Antibody Fv variants against a tail fiber assembly-like protein

An arginine projecting from a helix was the most distinctive residue of this site on the tail fiber assembly-like protein from Enterobacterales, and both chains of the starting antibody Fv converged on it. Nothing was measured in a lab: every structure and every effect described here came from a computational prediction.

Target sequence: MKDEAAETAARLREAEGTKSRLLQMASGKIAPLQDAVDLGLATDEEKSQLAEWKKYRVLVNRVDTSTAPKIDWPKKPEQPRTL

Starting Fv: VH: EVQLVESGGGLVQPGGSLRLSCAASGFTIIGNFMNWVRQAPGKGLEWVGEIVQHKKLKTTHYAESVKGRFTISRDDSKNSLYLQMNSLKTEDTAVYYCARFNPGYDIDYNGGGYMHPWGQGTTVTVSS VL: DIVMTQTPLSLSVTPGQPASISCKSSQSLVASDGWSYLNWVLQKPGQSPQRLIYEASNRASGVPDRFSGSGSGTDFTLKISRVEAEDVGVYYCMQSRDLYTFGQGTKLEIK

Predicted starting complex, target first:
């Protein structure tokens, strides 16, 4: 049996990195949508997307990474269809 | 803003002991990846060890060169990190830094946690 | 143990000219998340180390855009598009894939 504490710490480090990157990505999606709402230029679709991305960011922020590697990451909002 | 300040360095004979302190301000050390890094005179940076605490997990890890001789601990009530150094050798002579090595993107509300902040360092000299 | 090798170990550059520093690891730094856990740190003369680049190519907060990192796996490069006087110091790569290991450092001087 090898150093399970070291292995667990490595998985925690990876999980914390993932959480940080998902939060950054979500903030990047939110910013232009929030700008559109703030300027009164948002479409109904943009308002809906903003709410979904904000919900996603809240859920990711709540993730407990100490359960790594067994983490149930929230699902990203679906992109609108472009047909 | 976020800051780390080391103290406790000094002159010690080979085989002696010394305890370094690292006081954090602007953030709590709980939940952070706290590290000691050293630099011998005229030499490069060398990682010494890490302590991590997350709710269920408390781990410490050390470089092979110090394993069994050095111990990292913390005092949450003082928001401080410690390095207990025993059986000191002349090759342990260095400036000792504490630093936060949180993984991931640099958008932490305290100025990001990846390799920031670093303390100013405290000098340990081991000589007969 | 992951060994980090930097080249060159010393670099003398005319102000305004580009600089490039190589860092190679003995093992892949790509984790299961697909990211390369390679970081760059600068230590200016008489100062503590300071962050520069994390995860191969991401500039840390407050780092000028003349600094860029690239590479993946085992081969990494730090580039400074136009060297300025305040860029003098020692540049270290550091792997964070399996604990931490620093490269030997590259001393940058102005010619």
């Amino acid at each position: 049996m090898k150093d399970e504490a070291a292995e667990t710490a490595a998985r925690l480090r990876e999980a914390e990195g993932t959480k940080s990157r998902l939060l950054q990505m979500a903030s990047g999606k939110i910013a232009p949508l929030q700008d559109a709402v703030d300027l009164g230029l948002a479409t109904d679709e943009e308002k809906s997307q903003l709410a979904e991305w904000k919900k996603y960011r809240v859920l990711v922020n709540r993730v407990d990474t100490s359960t790594a590697p067994k983490i149930d990451w929230p699902k990203k909002p679906e992109q609108p269809r472009t047909l | 803003e976020v800051q780390l300040v080391e103290s406790g360095g000094g002159l010690v004979q080979p085989g002696g002991s010394l305890r370094l302190s690292c006081a954090a301000s602007g953030f709590t050390i709980i939940g952070n990846f706290m590290n000691w890094v050293r630099q011998a005179p005229g030499k490069g940076l060398e990682w010494v060890g890490e302590i991590v605490q997350h709710k269920k997990l408390k781990t410490t890890h050390y470089a092979e060169s110090v394993k069994g001789r050095f111990t990292i601990s913390r005092d949450d009530s003082k928001n401080s990190l410690y390095l207990q150094m025993n059986s000191l050798k002349t090759e342990d002579t260095a400036v000792y830094y504490c630093a936060r090595f949180n993984p991931g993107y640099d958008i932490d509300y305290n100025g990001g946690g990846y390799m920031h902040p670093w303390g100013q360092g405290t000098t340990v000299t081991v000589s007969s | 143990d992951i060994v980090m090798t930097q080249t060159p170990l010393s670099l003398s550059v005319t102000p305004g000219q580009p600089a490039s520093i190589s860092c190679k690891s003995s093992q892949s730094l790509v984790a299961s998340d697909g990211w390369s856990y390679l970081n760059w740190v600068l230590q200016k003369p008489g100062q503590s180390p300071q962050r520069l680049i994390y995860e191969a190519s991401n500039r840390a907060s407050g780092v000028p855009d003349r600094f860029s990192g690239s590479g993946s796996g085992t081969d990494f490069t730090l580039k400074i598009s136009r060297v300025e006087a305040e860029d003098v110091g020692v540049y270290y790569c550091m792997q964070s894939r399996d604990l931490y290991t620093f490269g030997q450092g590259t001393k940058l001087e102005i010619k």

Residues are numbered sequentially along each chain, not by an antibody scheme. The arginine, target Arg13, formed a salt bridge with heavy-chain Glu50 and a hydrogen bond with light-chain Tyr100. Beside it, heavy-chain loops covered target Leu12 and Glu16. Farther along the helix, target Arg21 paired with light-chain Asp33 and Glu55.

1. Heavy-chain His54Lys, in CDR-H2, was predicted to improve binding over the starting design. The histidine had rested against target Leu12 and Glu16 and hydrogen-bonded to the glutamate. Lysine kept both packing contacts and replaced the hydrogen bond with a salt bridge. Its flexible hydrocarbon stem and charged tip probably suited a spot where a leucine adjoined an acid. This candidate became the current lead.

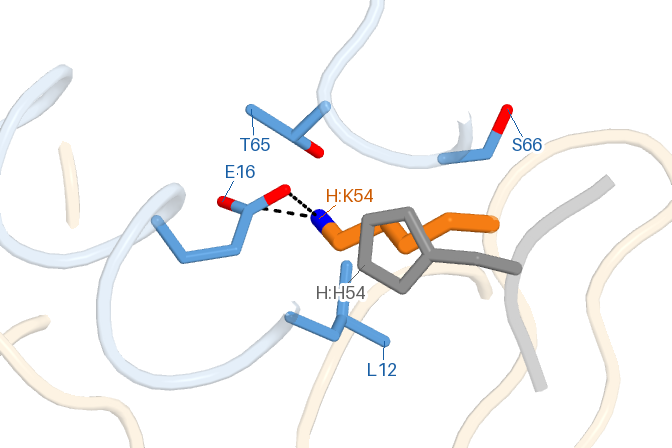
Heavy-chain His54Lys, with the old side chain in gray, the new one in orange, and target Leu12, Glu16, Thr65 and Ser66 in blue. In every panel, a dashed line is a polar contact in that particular model; the discussion ignores those that don't recur across predictions.

2. Heavy-chain Pro103His, in CDR-H3, was disfavored by the calculation. Proline had nestled against target Arg13 and Glu16, whereas the histidine variant could not be placed reliably. A larger, polar ring may have fitted poorly there, or the loop may have needed proline's rigidity.

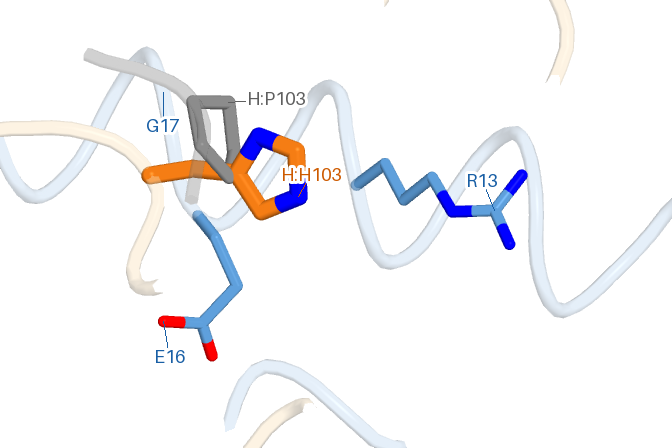
Heavy-chain Pro103His with target Arg13, Glu16 and Gly17.

3. Light-chain Ala31His, in CDR-L1, gave a poorer predicted binder than the current lead. The alanine had touched target Glu14. No dependable arrangement emerged for histidine, so crowding at this close approach to the helix was only a plausible explanation.

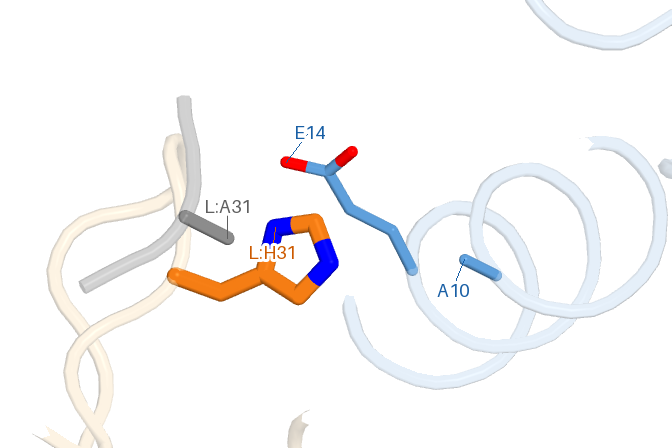
Light-chain Ala31His with target Ala10 and Glu14.

4. Light-chain Ser96Gly, in CDR-L3, left predicted binding about the same. Both residues only grazed target Arg13, which suggested that the serine hydroxyl contributed little. The current lead kept serine.

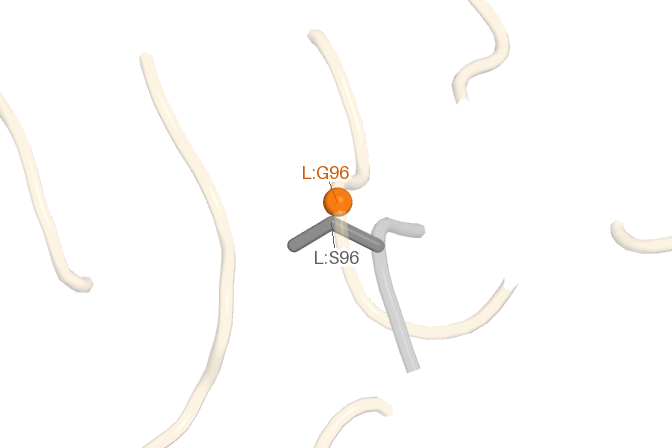
Light-chain Ser96Gly, with no target residue near enough to draw.

5. Heavy-chain Lys54Ser had a negative predicted effect. It removed the lysine that lay against target Leu12 and paired with Glu16, and the resulting geometry was uncertain. Serine, being short and uncharged, presumably could replace neither the packing nor the salt bridge.

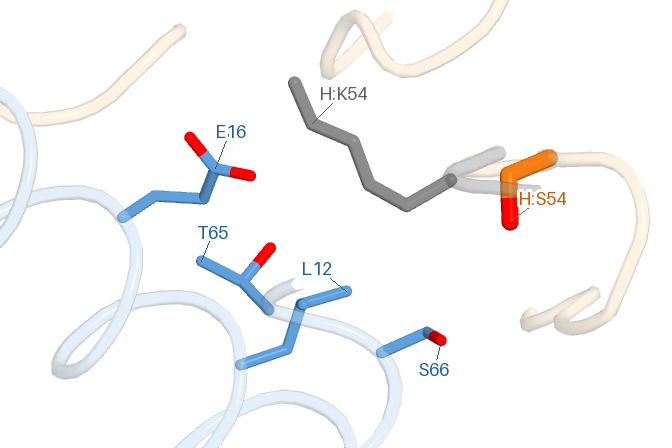
Heavy-chain Lys54Ser with target Leu12, Glu16, Thr65 and Ser66.

6. With heavy-chain Asn110Trp, in CDR-H3, the modelled interface deteriorated sharply. The asparagine had made no consistent contact with the target, and the tryptophan variant had no trustworthy placement, so contacts did not explain the loss. The bulky indole might have disturbed the shape of the loop.

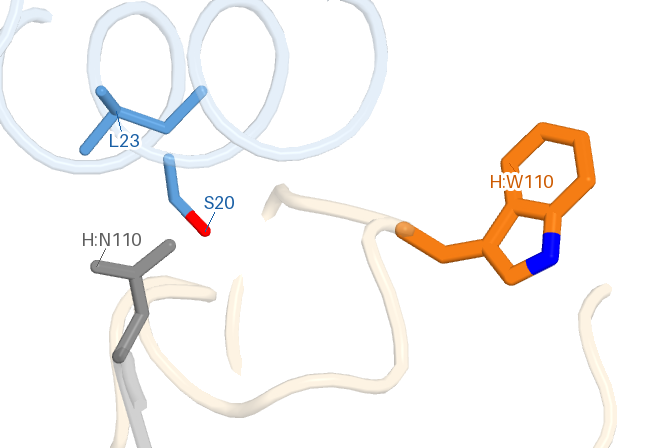
Heavy-chain Asn110Trp, overlaid on the earlier design's pose, with target Ser20 and Leu23.

7. Heavy-chain Tyr109Arg, also in CDR-H3, was neutral in the calculation. Tyrosine had just brushed target Ser27, and arginine found no lasting partner. Losing that marginal contact apparently cost little, and the mutation was not carried forward.

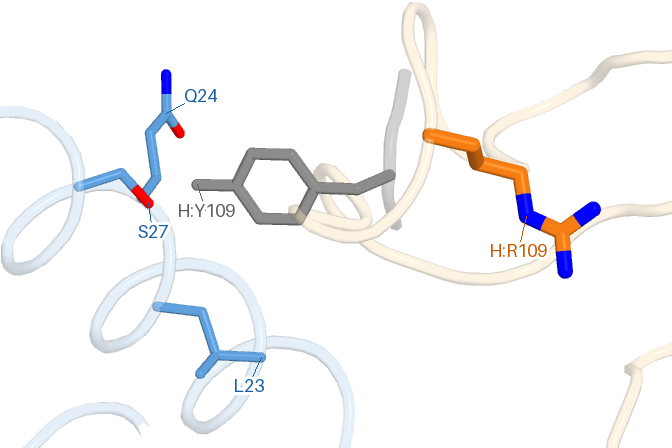
Heavy-chain Tyr109Arg with target Leu23, Gln24 and Ser27.

8. Heavy-chain Tyr109Thr made no appreciable difference to predicted binding. Threonine also gave up the faint contact with target Ser27. With aromatic, charged and small polar residues faring alike, this position appeared peripheral, and tyrosine stayed.

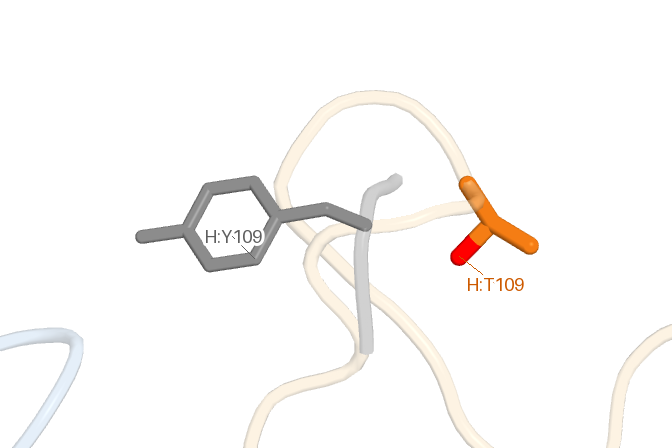
Heavy-chain Tyr109Thr, with the old binder overlaid on the new pose and no target residue near enough to draw.

9. Heavy-chain Phe33Glu, in CDR-H1, was predicted to impair binding severely. The phenyl ring had spanned target Leu12, Arg13 and Glu16 at the center of the site, while the glutamate variant settled into no clear position. An acid might seem a natural partner for target Arg13, but that residue already had heavy-chain Glu50. The mutation probably sacrificed a broad nonpolar surface while bringing a like charge toward target Glu16.

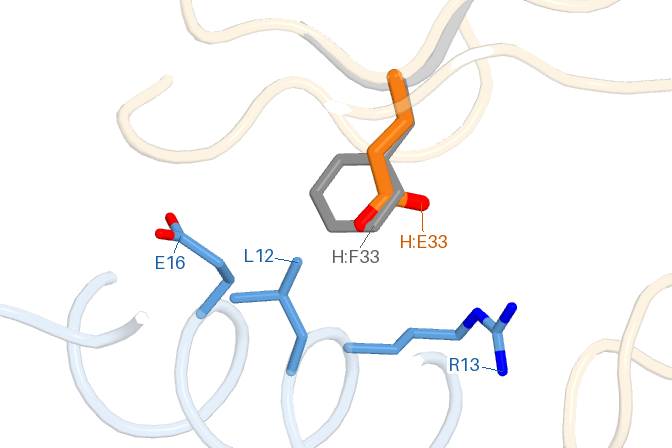
Heavy-chain Phe33Glu, overlaid on the earlier design's pose, with target Leu12, Arg13 and Glu16.

10. Heavy-chain Lys54Tyr was strongly disfavored by the calculation. Tyrosine could not reproduce lysine's salt bridge to target Glu16, and its own contacts remained unresolved. Serine also lacked the charge but had cost less, so the large, rigid ring may additionally have been hard to accommodate beside target Leu12.

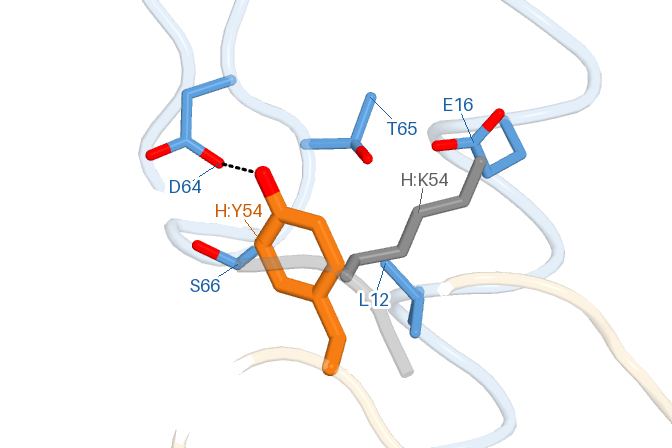
Heavy-chain Lys54Tyr with target Leu12, Glu16, Asp64, Thr65 and Ser66.

11. Light-chain Leu99Met, in CDR-L3, produced a much better predicted binder. Leucine had only skimmed target Arg13, whereas methionine packed against target Ala6. Contacts also appeared in CDR-H2: heavy-chain Val52 met target Leu12, and heavy-chain Thr59 touched target Thr8 and hydrogen-bonded to the backbone of target Ala5. Replacing the branched side chain may have let the whole Fv sit more closely along the helix. This candidate became the current lead, retaining heavy-chain Lys54.

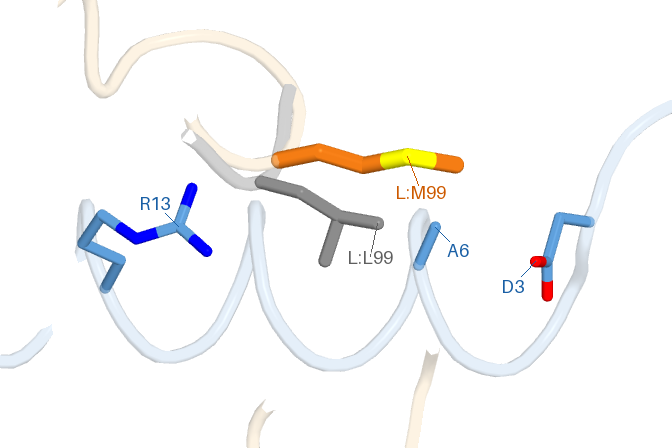
Light-chain Leu99Met with target Asp3, Ala6 and Arg13.

12. The predicted effect of heavy-chain Pro103Leu was strongly negative. Leucine still reached target Arg13 but lost proline's contact with Glu16. Heavy-chain Tyr105 also traded packing on target Arg21 for Ser20, and heavy-chain Thr59 lost its contact with target Ala9. Since both a polar and a nonpolar replacement were disfavored, proline's compact shape or backbone constraint seemed to be what mattered.

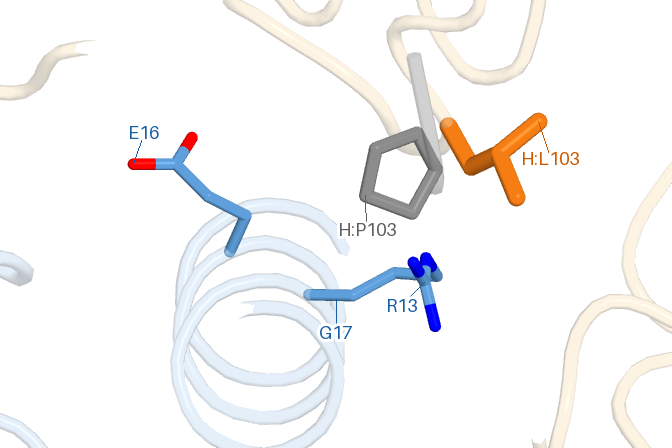
Heavy-chain Pro103Leu with target Arg13, Glu16 and Gly17.

13. Heavy-chain Tyr105Phe, in CDR-H3, was predicted to bind about as well as the current lead. Phenylalanine preserved the backbone hydrogen bond to target Ser20 and the packing against target Arg21 and Gln24. None of these required the tyrosine hydroxyl, which likely explained the tolerance. The mutation was not adopted.

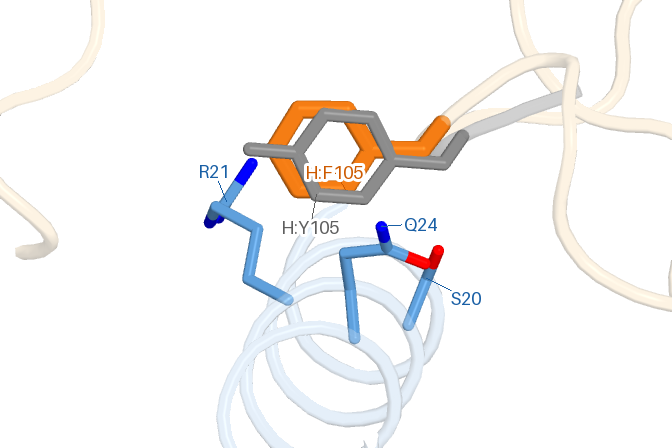
Heavy-chain Tyr105Phe with target Ser20, Arg21 and Gln24.

14. Heavy-chain Lys55Gly, in CDR-H2, had essentially no predicted effect. Lysine had leaned on Asp64, in a target loop, without forming a salt bridge, and glycine made no persistent contact. Mere proximity of opposite charges seemed to be worth little here. The current lead remained as it was.

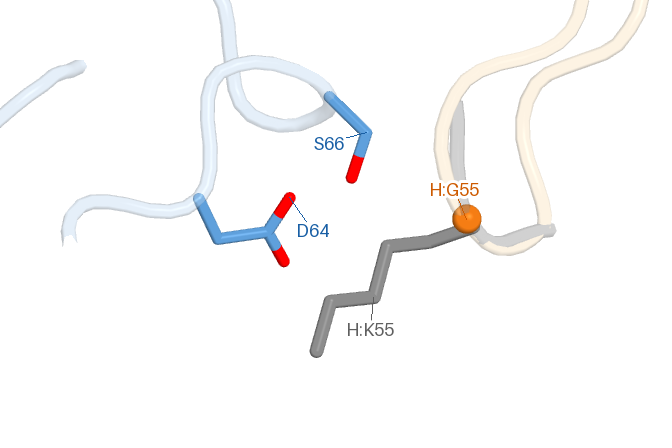
Heavy-chain Lys55Gly with target Asp64 and Ser66.

15. Heavy-chain Leu57Phe, in the same loop, was predicted to impair binding. Leucine had bridged target Thr8 and Ser66. Phenylalanine kept only the first of these, and nearby heavy-chain Thr59 lost its own contact with target Thr8. The flat ring probably matched this surface less well, despite being similarly hydrophobic.

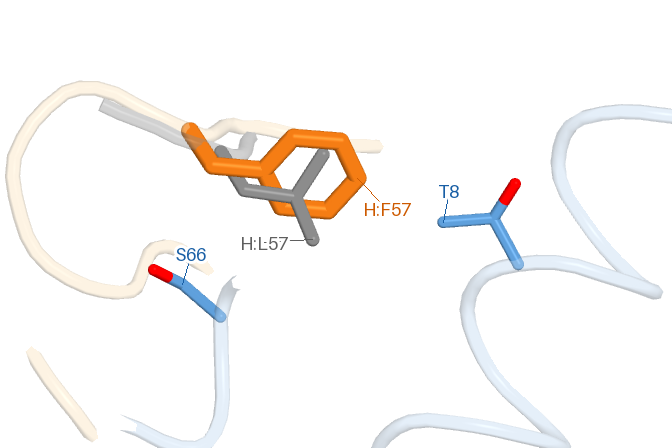
Heavy-chain Leu57Phe with target Thr8 and Ser66.

16. Light-chain Met99Ala came out about level with the current lead in the calculation. Alanine lost the packing on target Ala6 and made only glancing contact with Arg13, much as leucine had. The earlier gain therefore probably owed more to removing leucine's branched bulk than to any contact specific to methionine. Methionine was retained.

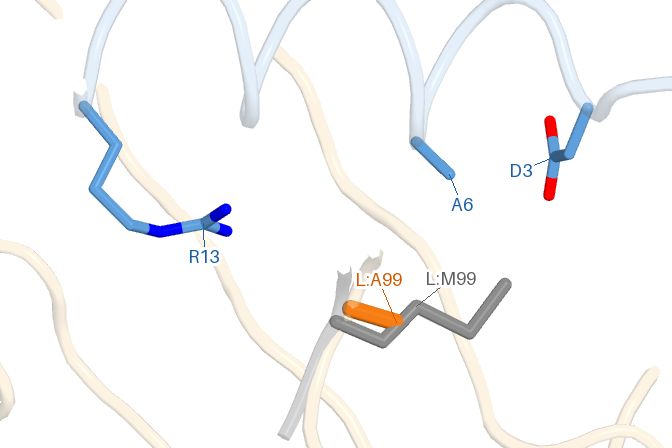
Light-chain Met99Ala with target Asp3, Ala6 and Arg13.

The best design overall was candidate 11, which combined heavy-chain His54Lys with light-chain Leu99Met. It was a much better predicted binder than the starting Fv, although its interface was modelled with only moderate confidence.

Final Fv: VH: EVQLVESGGGLVQPGGSLRLSCAASGFTIIGNFMNWVRQAPGKGLEWVGEIVQKKKLKTTHYAESVKGRFTISRDDSKNSLYLQMNSLKTEDTAVYYCARFNPGYDIDYNGGGYMHPWGQGTTVTVSS VL: DIVMTQTPLSLSVTPGQPASISCKSSQSLVASDGWSYLNWVLQKPGQSPQRLIYEASNRASGVPDRFSGSGSGTDFTLKISRVEAEDVGVYYCMQSRDMYTFGQGTKLEIK

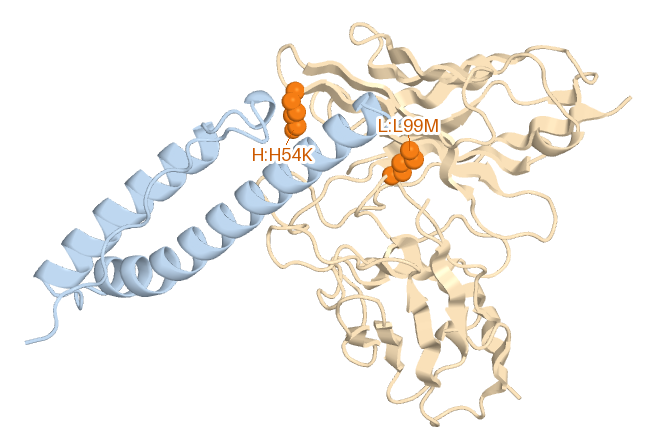
The whole final complex, with the target in pale blue, the binder in pale orange, and the side chains that differ from the start as orange spheres.

Taken together, the predictions favored a binder that closely covered target Leu12, Arg13 and Glu16. That meant an aromatic ring at heavy-chain 33, proline at heavy-chain 103, and a long, positively charged side chain at heavy-chain 54. Around this core, they preferred leucine to phenylalanine at heavy-chain 57, alanine to histidine at light-chain 31, and methionine or alanine to leucine at light-chain 99. Either tyrosine or phenylalanine served at heavy-chain 105. The acidic partners of target Arg13 and Arg21 (heavy-chain Glu50 and light-chain Asp33 and Glu55) persisted in the final model, but their importance was never tested.

Heavy-chain 55 and 109 and light-chain 96 tolerated the mutations tried. The calculations argued against an acid at heavy-chain 33, serine or tyrosine at heavy-chain 54, larger residues at heavy-chain 103, and tryptophan at heavy-chain 110, even though the asparagine there had no consistent contact with the target.